The starting design is a nanobody of 119 residues, modelled against the mini-circle protein from Aeromicrobium.

Target: MNGRSDLVLYLRRSREAVWRAVDGVDEYDARRPLTPSGTNLLGLVKHLATVEYGYVARCSGFAGDLDLPWDDEDDEVNADLWLTPDQSARSIINLHVAVAAHTERAAAALPPDAPATVPWWREPETTFDRLLVHLVAETAQHAGHLEILREQLDGQGDAWDADRSERDASWWAAQVGRIEAAAEPFRGSGATVAAVRA

Starting nanobody: QVQLVESGGGLVQAGGSLRLSCAASGSSLIIIFMGWYRQAPGKQRELVATINAAGVTNYADSVKGRFTISRDNAKNTVYLQMNSLKPEDTAVYYCRHFPYEKKQFRSYWGQGTQVTVSS

Residues are numbered sequentially along each chain, not by an antibody scheme. Every structure here, and every effect on binding, comes from computation rather than experiment.

The nanobody sits across a target helix and the loops around it. In CDR1, I30 touches the target's P119 and W120, I32 meets R58, C59 and W120, and F33 lies against R58. In CDR2, A53 reaches the target's T117 and N58 its A63. In CDR3, F98 rests on the target's R58, Y100 on W120, and F105 between W120 and the helix. The remaining contacts are largely polar: the binder's R96, S107 and framework W109 engage the target's acidic D71 and D72, while its Q104 meets N78 and D80.

The first mutant is F105R, which replaces the CDR3 ring lying against the target's V51, G54, Y55 and W120. For this binder, F105R is predicted to hinder binding severely, and no reliable complex emerges. That patch is mostly nonpolar and probably offers a charged side chain little in return for the water it must shed.

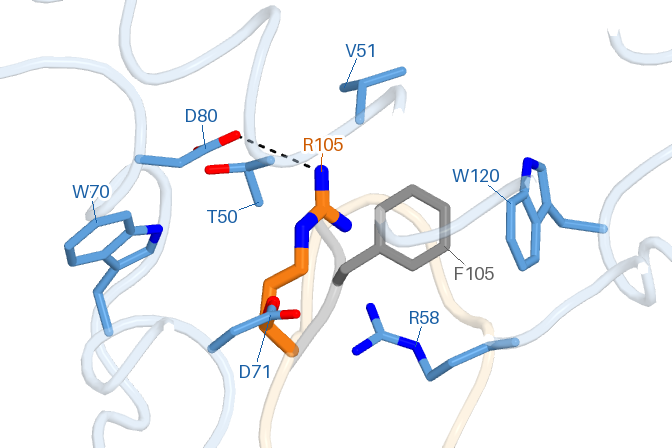
F105R near the target's V51, R58 and W120, with the old side chain gray, the new one orange and target residues blue. These views use one predicted model apiece and draw its polar contacts as dashes; a bond that most other predictions lack is treated as absent in the text.

I32H changes the CDR1 residue that meets the target's R58, C59 and W120. With I32H, the binder is expected to bind far less tightly, and its position becomes uncertain. A flat, polar imidazole is likely a poor substitute for a branched hydrocarbon here.

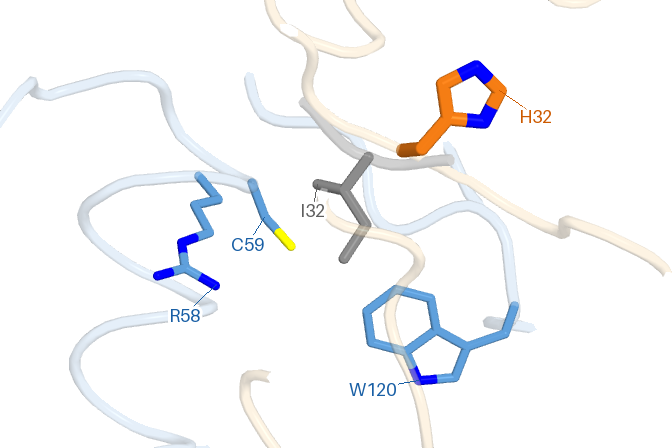
I32H laid onto the earlier pose, with the target's R58, C59 and W120.

Q104M and S107R come together in CDR3, where Q104 touches the target's N78 and hydrogen-bonds to D80, and S107 bonds to the backbone of D71. As long as both are included, the binder is predicted to fall far behind the starting design. No dependable pose is found. Methionine gives up a polar group and arginine may crowd a close backbone pairing, but their effects cannot be separated.

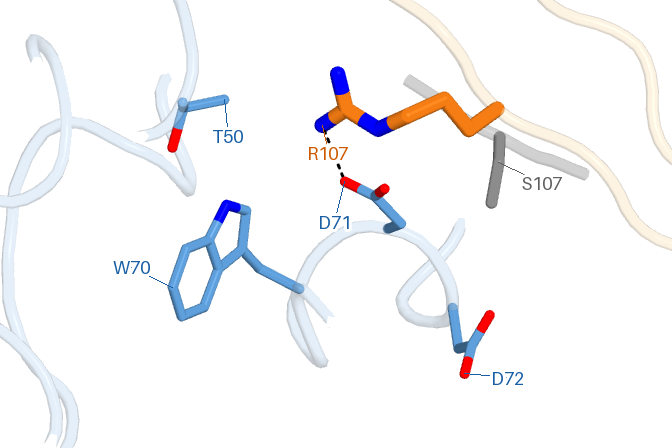
S107R beside the target's W70, D71 and D72.

The next mutant combines A54V in CDR2 with P99V in CDR3. A54 only grazes the target's T117, and P99 makes no lasting contact. This variant's affinity is estimated to be higher than that of the starting design, so it becomes the current lead. V54 now lies against the target's S60, A116 and T117, while V99 still has no steady partner. The pose shifts, letting the binder's N52 and A53 hydrogen-bond to the helix backbone at A57 and R58, though its I32, Q104 and F105 give up some packing. Valine may fill space that alanine left empty, but losing the proline could also matter by freeing CDR3.

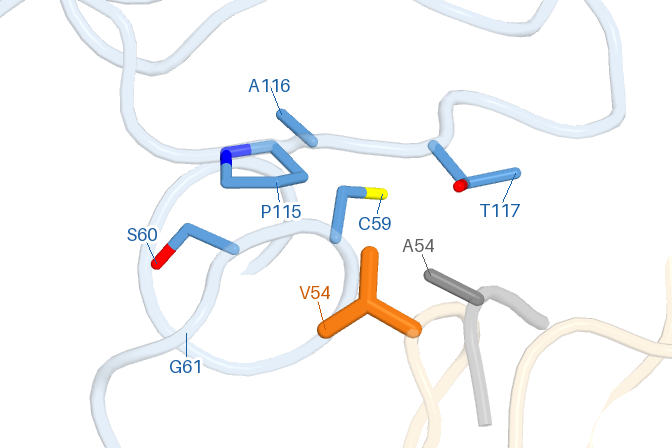
A54V among the target's S60, P115, A116 and T117.

V54A reverses the change beside the target's S60, A116 and T117, and is paired with R106F, at a CDR3 residue touching the target's D74. Under these mutations, predicted affinity goes down. F106 still reaches D74, but A54 again just brushes T117, and the binder's N52 loses its bonds to the helix. This fits a useful role for valine, although removing a positive charge beside an aspartate may contribute.

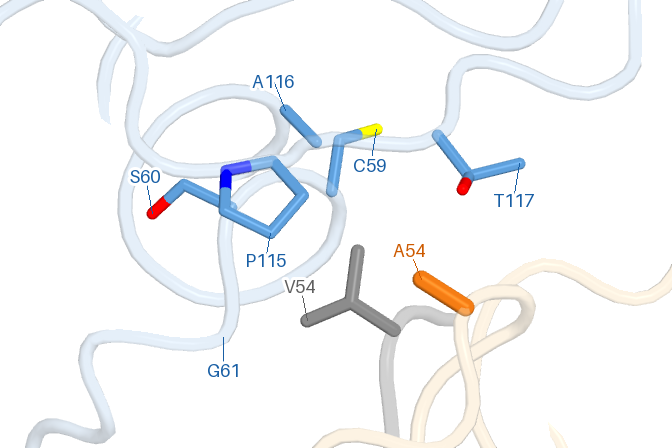
V54A among the target's S60, P115, A116 and T117.

Y100F removes the hydroxyl from the ring resting on the target's W120. In the model, this leaves binding about as it is, and the current lead is retained. F100 keeps the contact, suggesting that the ring matters more than its hydroxyl.

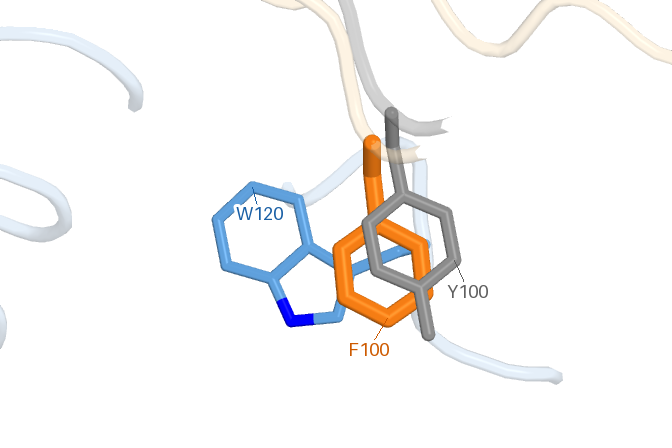
Y100F beside the target's W120.

A53D and V54R alter neighbors in CDR2. A53 pairs with the backbone of the target's R58 and touches T117 and P119, while V54 meets S60, A116 and T117. For this binder, the pair is predicted to hinder binding badly, leaving no trustworthy pose. Both put larger, charged groups where small nonpolar ones sit close to the target, and either could be responsible.

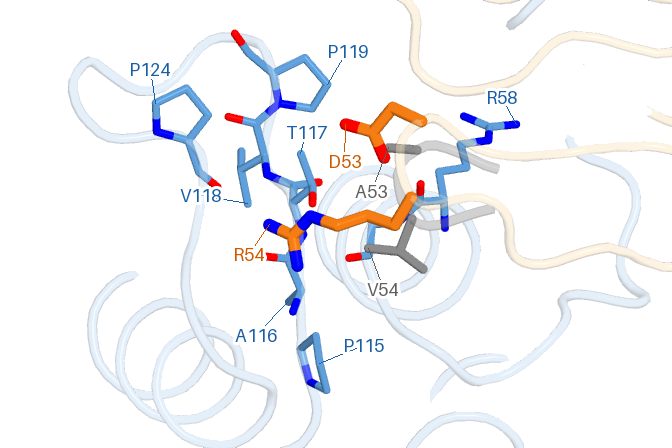
A53D and V54R laid onto the earlier pose, with the target's R58, A116, T117 and P119.

Y100W enlarges the ring against the target's W120, and the accompanying S107H replaces the serine bonded to the backbone of D71. With both, the binder is expected to bind much less tightly, and the complex cannot be placed with confidence. Each adds bulk at the interface, so this mutant alone cannot say which is poorly tolerated.

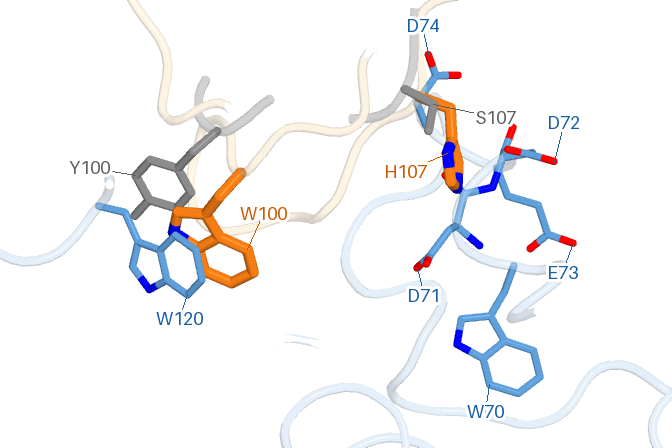
Y100W and S107H laid onto the earlier pose, with the target's D71, D72 and W120.

I31N and F105H both trade a nonpolar side chain for a polar one. I31 in CDR1 skims the target's P119, and in the current lead F105 leans on W120. As long as these mutations are included, the binder is predicted to underperform the lead by a wide margin, with no settled pose. F105H is the likelier cause given the result for F105R, but I31N is not cleared.

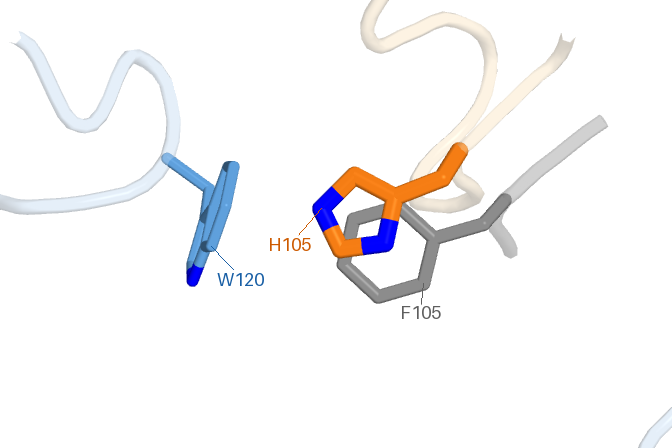
F105H beside the target's W120.

V56Y enlarges a CDR2 residue that touches the target's G61 and A63. The V56Y variant's affinity is estimated to be lower than that of the current lead. Tyrosine keeps those contacts and adds the target's F62, but the binder's distant W109 stops packing against D72. The larger ring may nudge the whole nanobody, gaining a local contact at a cost elsewhere.

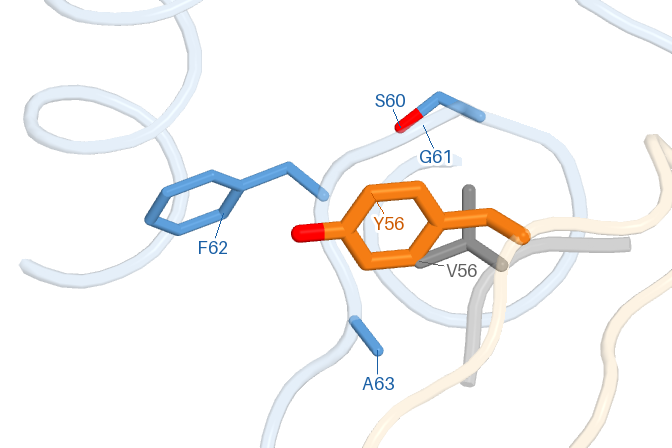
V56Y along the target's S60, G61, F62 and A63.

F33Q replaces the CDR1 ring lying against the target's R58. Under F33Q, computed affinity goes up, and this mutant becomes the current lead, carrying A54V and P99V with it. Q33 still touches R58, while the binder's Q104 regains the target's N78 and its F105 regains G54 and Y55. A slimmer, flexible, polar side chain may suit the arginine and let CDR3 settle closer.

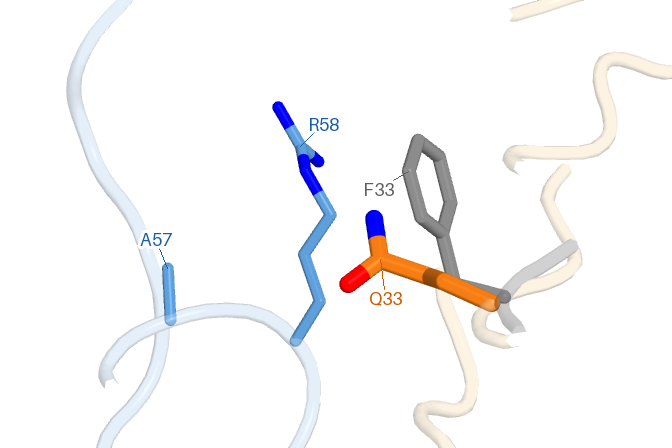
F33Q beside the target's A57 and R58.

F98L changes another ring beside the target's R58, one that also touches D71. This mutation is predicted to weaken binding sharply, and no convincing pose remains. Leucine is still hydrophobic, so what is missing is probably the flat aromatic face, which can stack against an arginine.

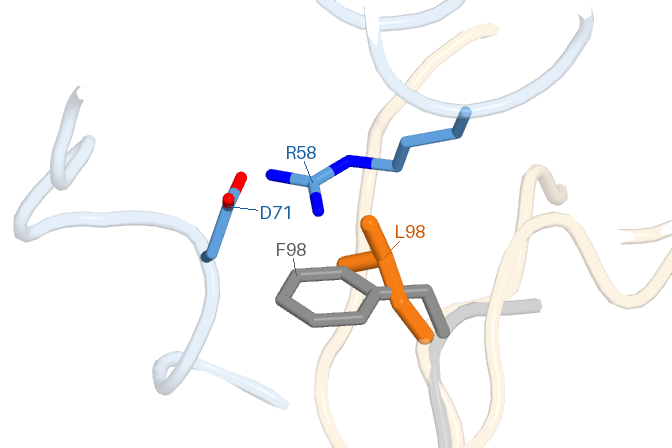
F98L laid onto the earlier pose, with the target's R58 and D71.

F98Y instead adds a hydroxyl to that same ring against the target's R58 and D71. For this binder, F98Y is predicted to be roughly binding-neutral, and the lead keeps F98. Tyrosine preserves both contacts, supporting the idea that this position needs an aromatic ring.

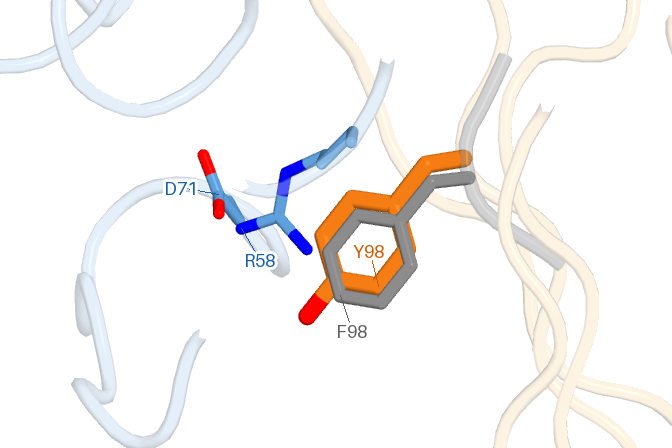
F98Y beside the target's R58 and D71.

F105Y makes the same substitution at the ring contacting the target's V51, G54, Y55 and W120. With F105Y, the binder is expected to bind less tightly. Y105 holds G54 and W120 but loses V51 and Y55, and the binder's hydrogen bonds to the helix rearrange. As with arginine and histidine, a polar group seems unwelcome in this patch.

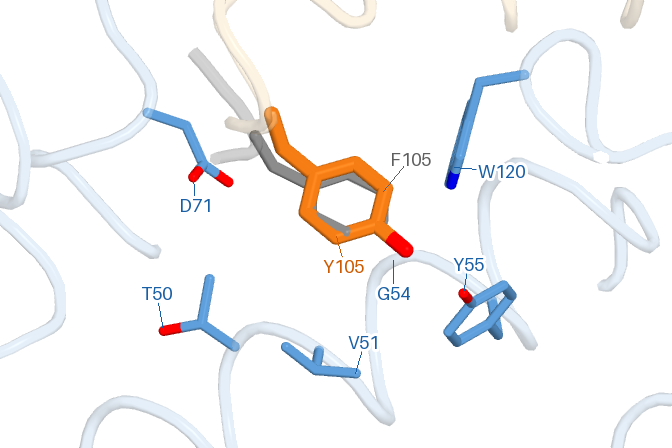
F105Y among the target's V51, G54, Y55 and W120.

R96N removes a CDR3 salt bridge to the target's D72, and comes with F98Y at the ring touching R58 and D71. As long as both are included, the binder is predicted to trail the current lead by far, and its pose is unreliable. Because F98Y alone changes little, R96N is the probable cause. Asparagine has neither the charge nor the reach to replace that salt bridge.

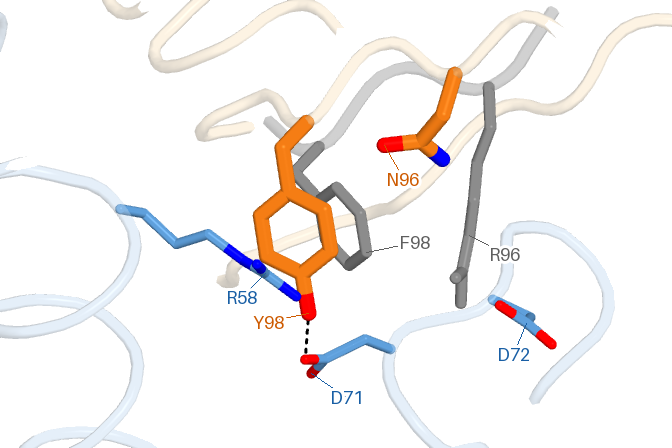
R96N and F98Y near the target's R58, D71 and D72.

Y100W is now tested alone, again at the ring resting on the target's W120. This variant's affinity is estimated to be higher than that of the current lead, and it takes over. W100 stays against W120, where its broader ring plausibly covers more surface. Nearby, the binder's I32 gains the target's C59 and P119 as I30 lets go of W120, and Q33 replaces N52 in bonding to the backbone of A57. The earlier loss with Y100W and S107H now points toward S107H, although that mutant also lacked F33Q.

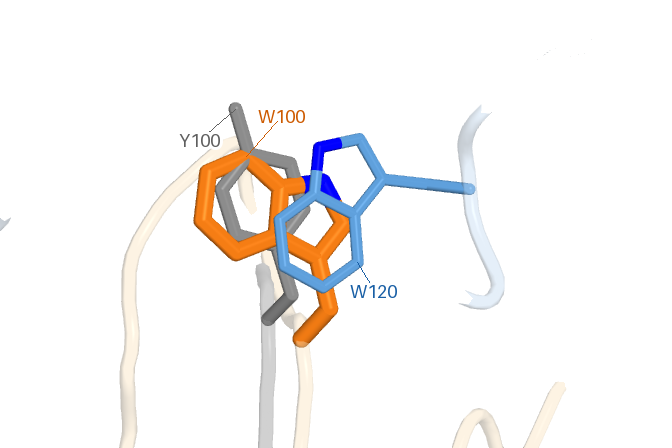
Y100W beside the target's W120.

N58Q lengthens the binder's CDR2 residue that bonds to the backbone of the target's G61 and touches A63. It is paired with R106Y, where the arginine lightly contacts the target's D71, E73 and D75. Under these mutations, predicted affinity goes down, so neither is kept. Q58 touches the target's F62 and A63 but loses the hydrogen bond, and Y106 only skirts D71 and E76. The lost bond, the lost charge near an acidic loop, or both could explain the drop.

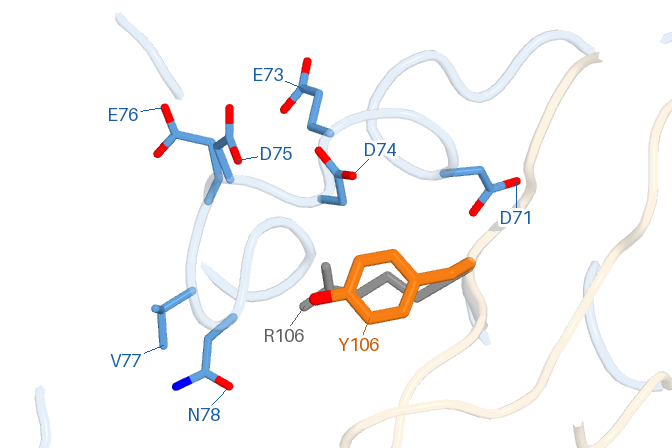
R106Y near the target's D71, E73, D75 and E76.

The best design overall carries F33Q, A54V, P99V and Y100W. It is predicted to bind far better than the starting nanobody, and its interface is modelled with confidence.

Final nanobody: QVQLVESGGGLVQAGGSLRLSCAASGSSLIIIQMGWYRQAPGKQRELVATINAVGVTNYADSVKGRFTISRDNAKNTVYLQMNSLKPEDTAVYYCRHFVWEKKQFRSYWGQGTQVTVSS

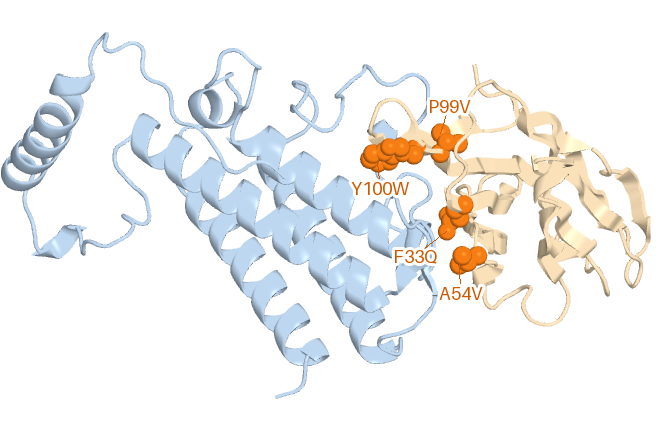
The whole final complex, with the target pale blue, the binder pale orange and side chains that differ from the start as orange spheres.

Against this target, the predictions favor a nonpolar cluster around W120 and the adjacent helix, supplied by the binder's I32, W100 and F105. Position 100 accepts several aromatic rings and does best with tryptophan, while position 105 prefers phenylalanine to every more polar replacement tried. The target's R58 is best met by an aromatic ring at binder position 98 and a glutamine at 33, which in the final model hydrogen-bonds to it. The acidic D71 and D72 are served by the binder's R96 salt bridge and by hydrogen bonds from S107 and W109.

In CDR2, the predictions favor compact side chains: A53 and V54 against the target strand around T117, and V56 and N58 along the loop at G61. Evidence for positions 53, 54, 58, 99, 106 and 107 comes only from paired mutations and is less certain. The changes to avoid are polar groups in the nonpolar cluster, loss of the ring at 98 or the charge at 96, extra bulk at 56, and probably also charges at 53 and 54, large residues at 107 and loss of the arginine at 106.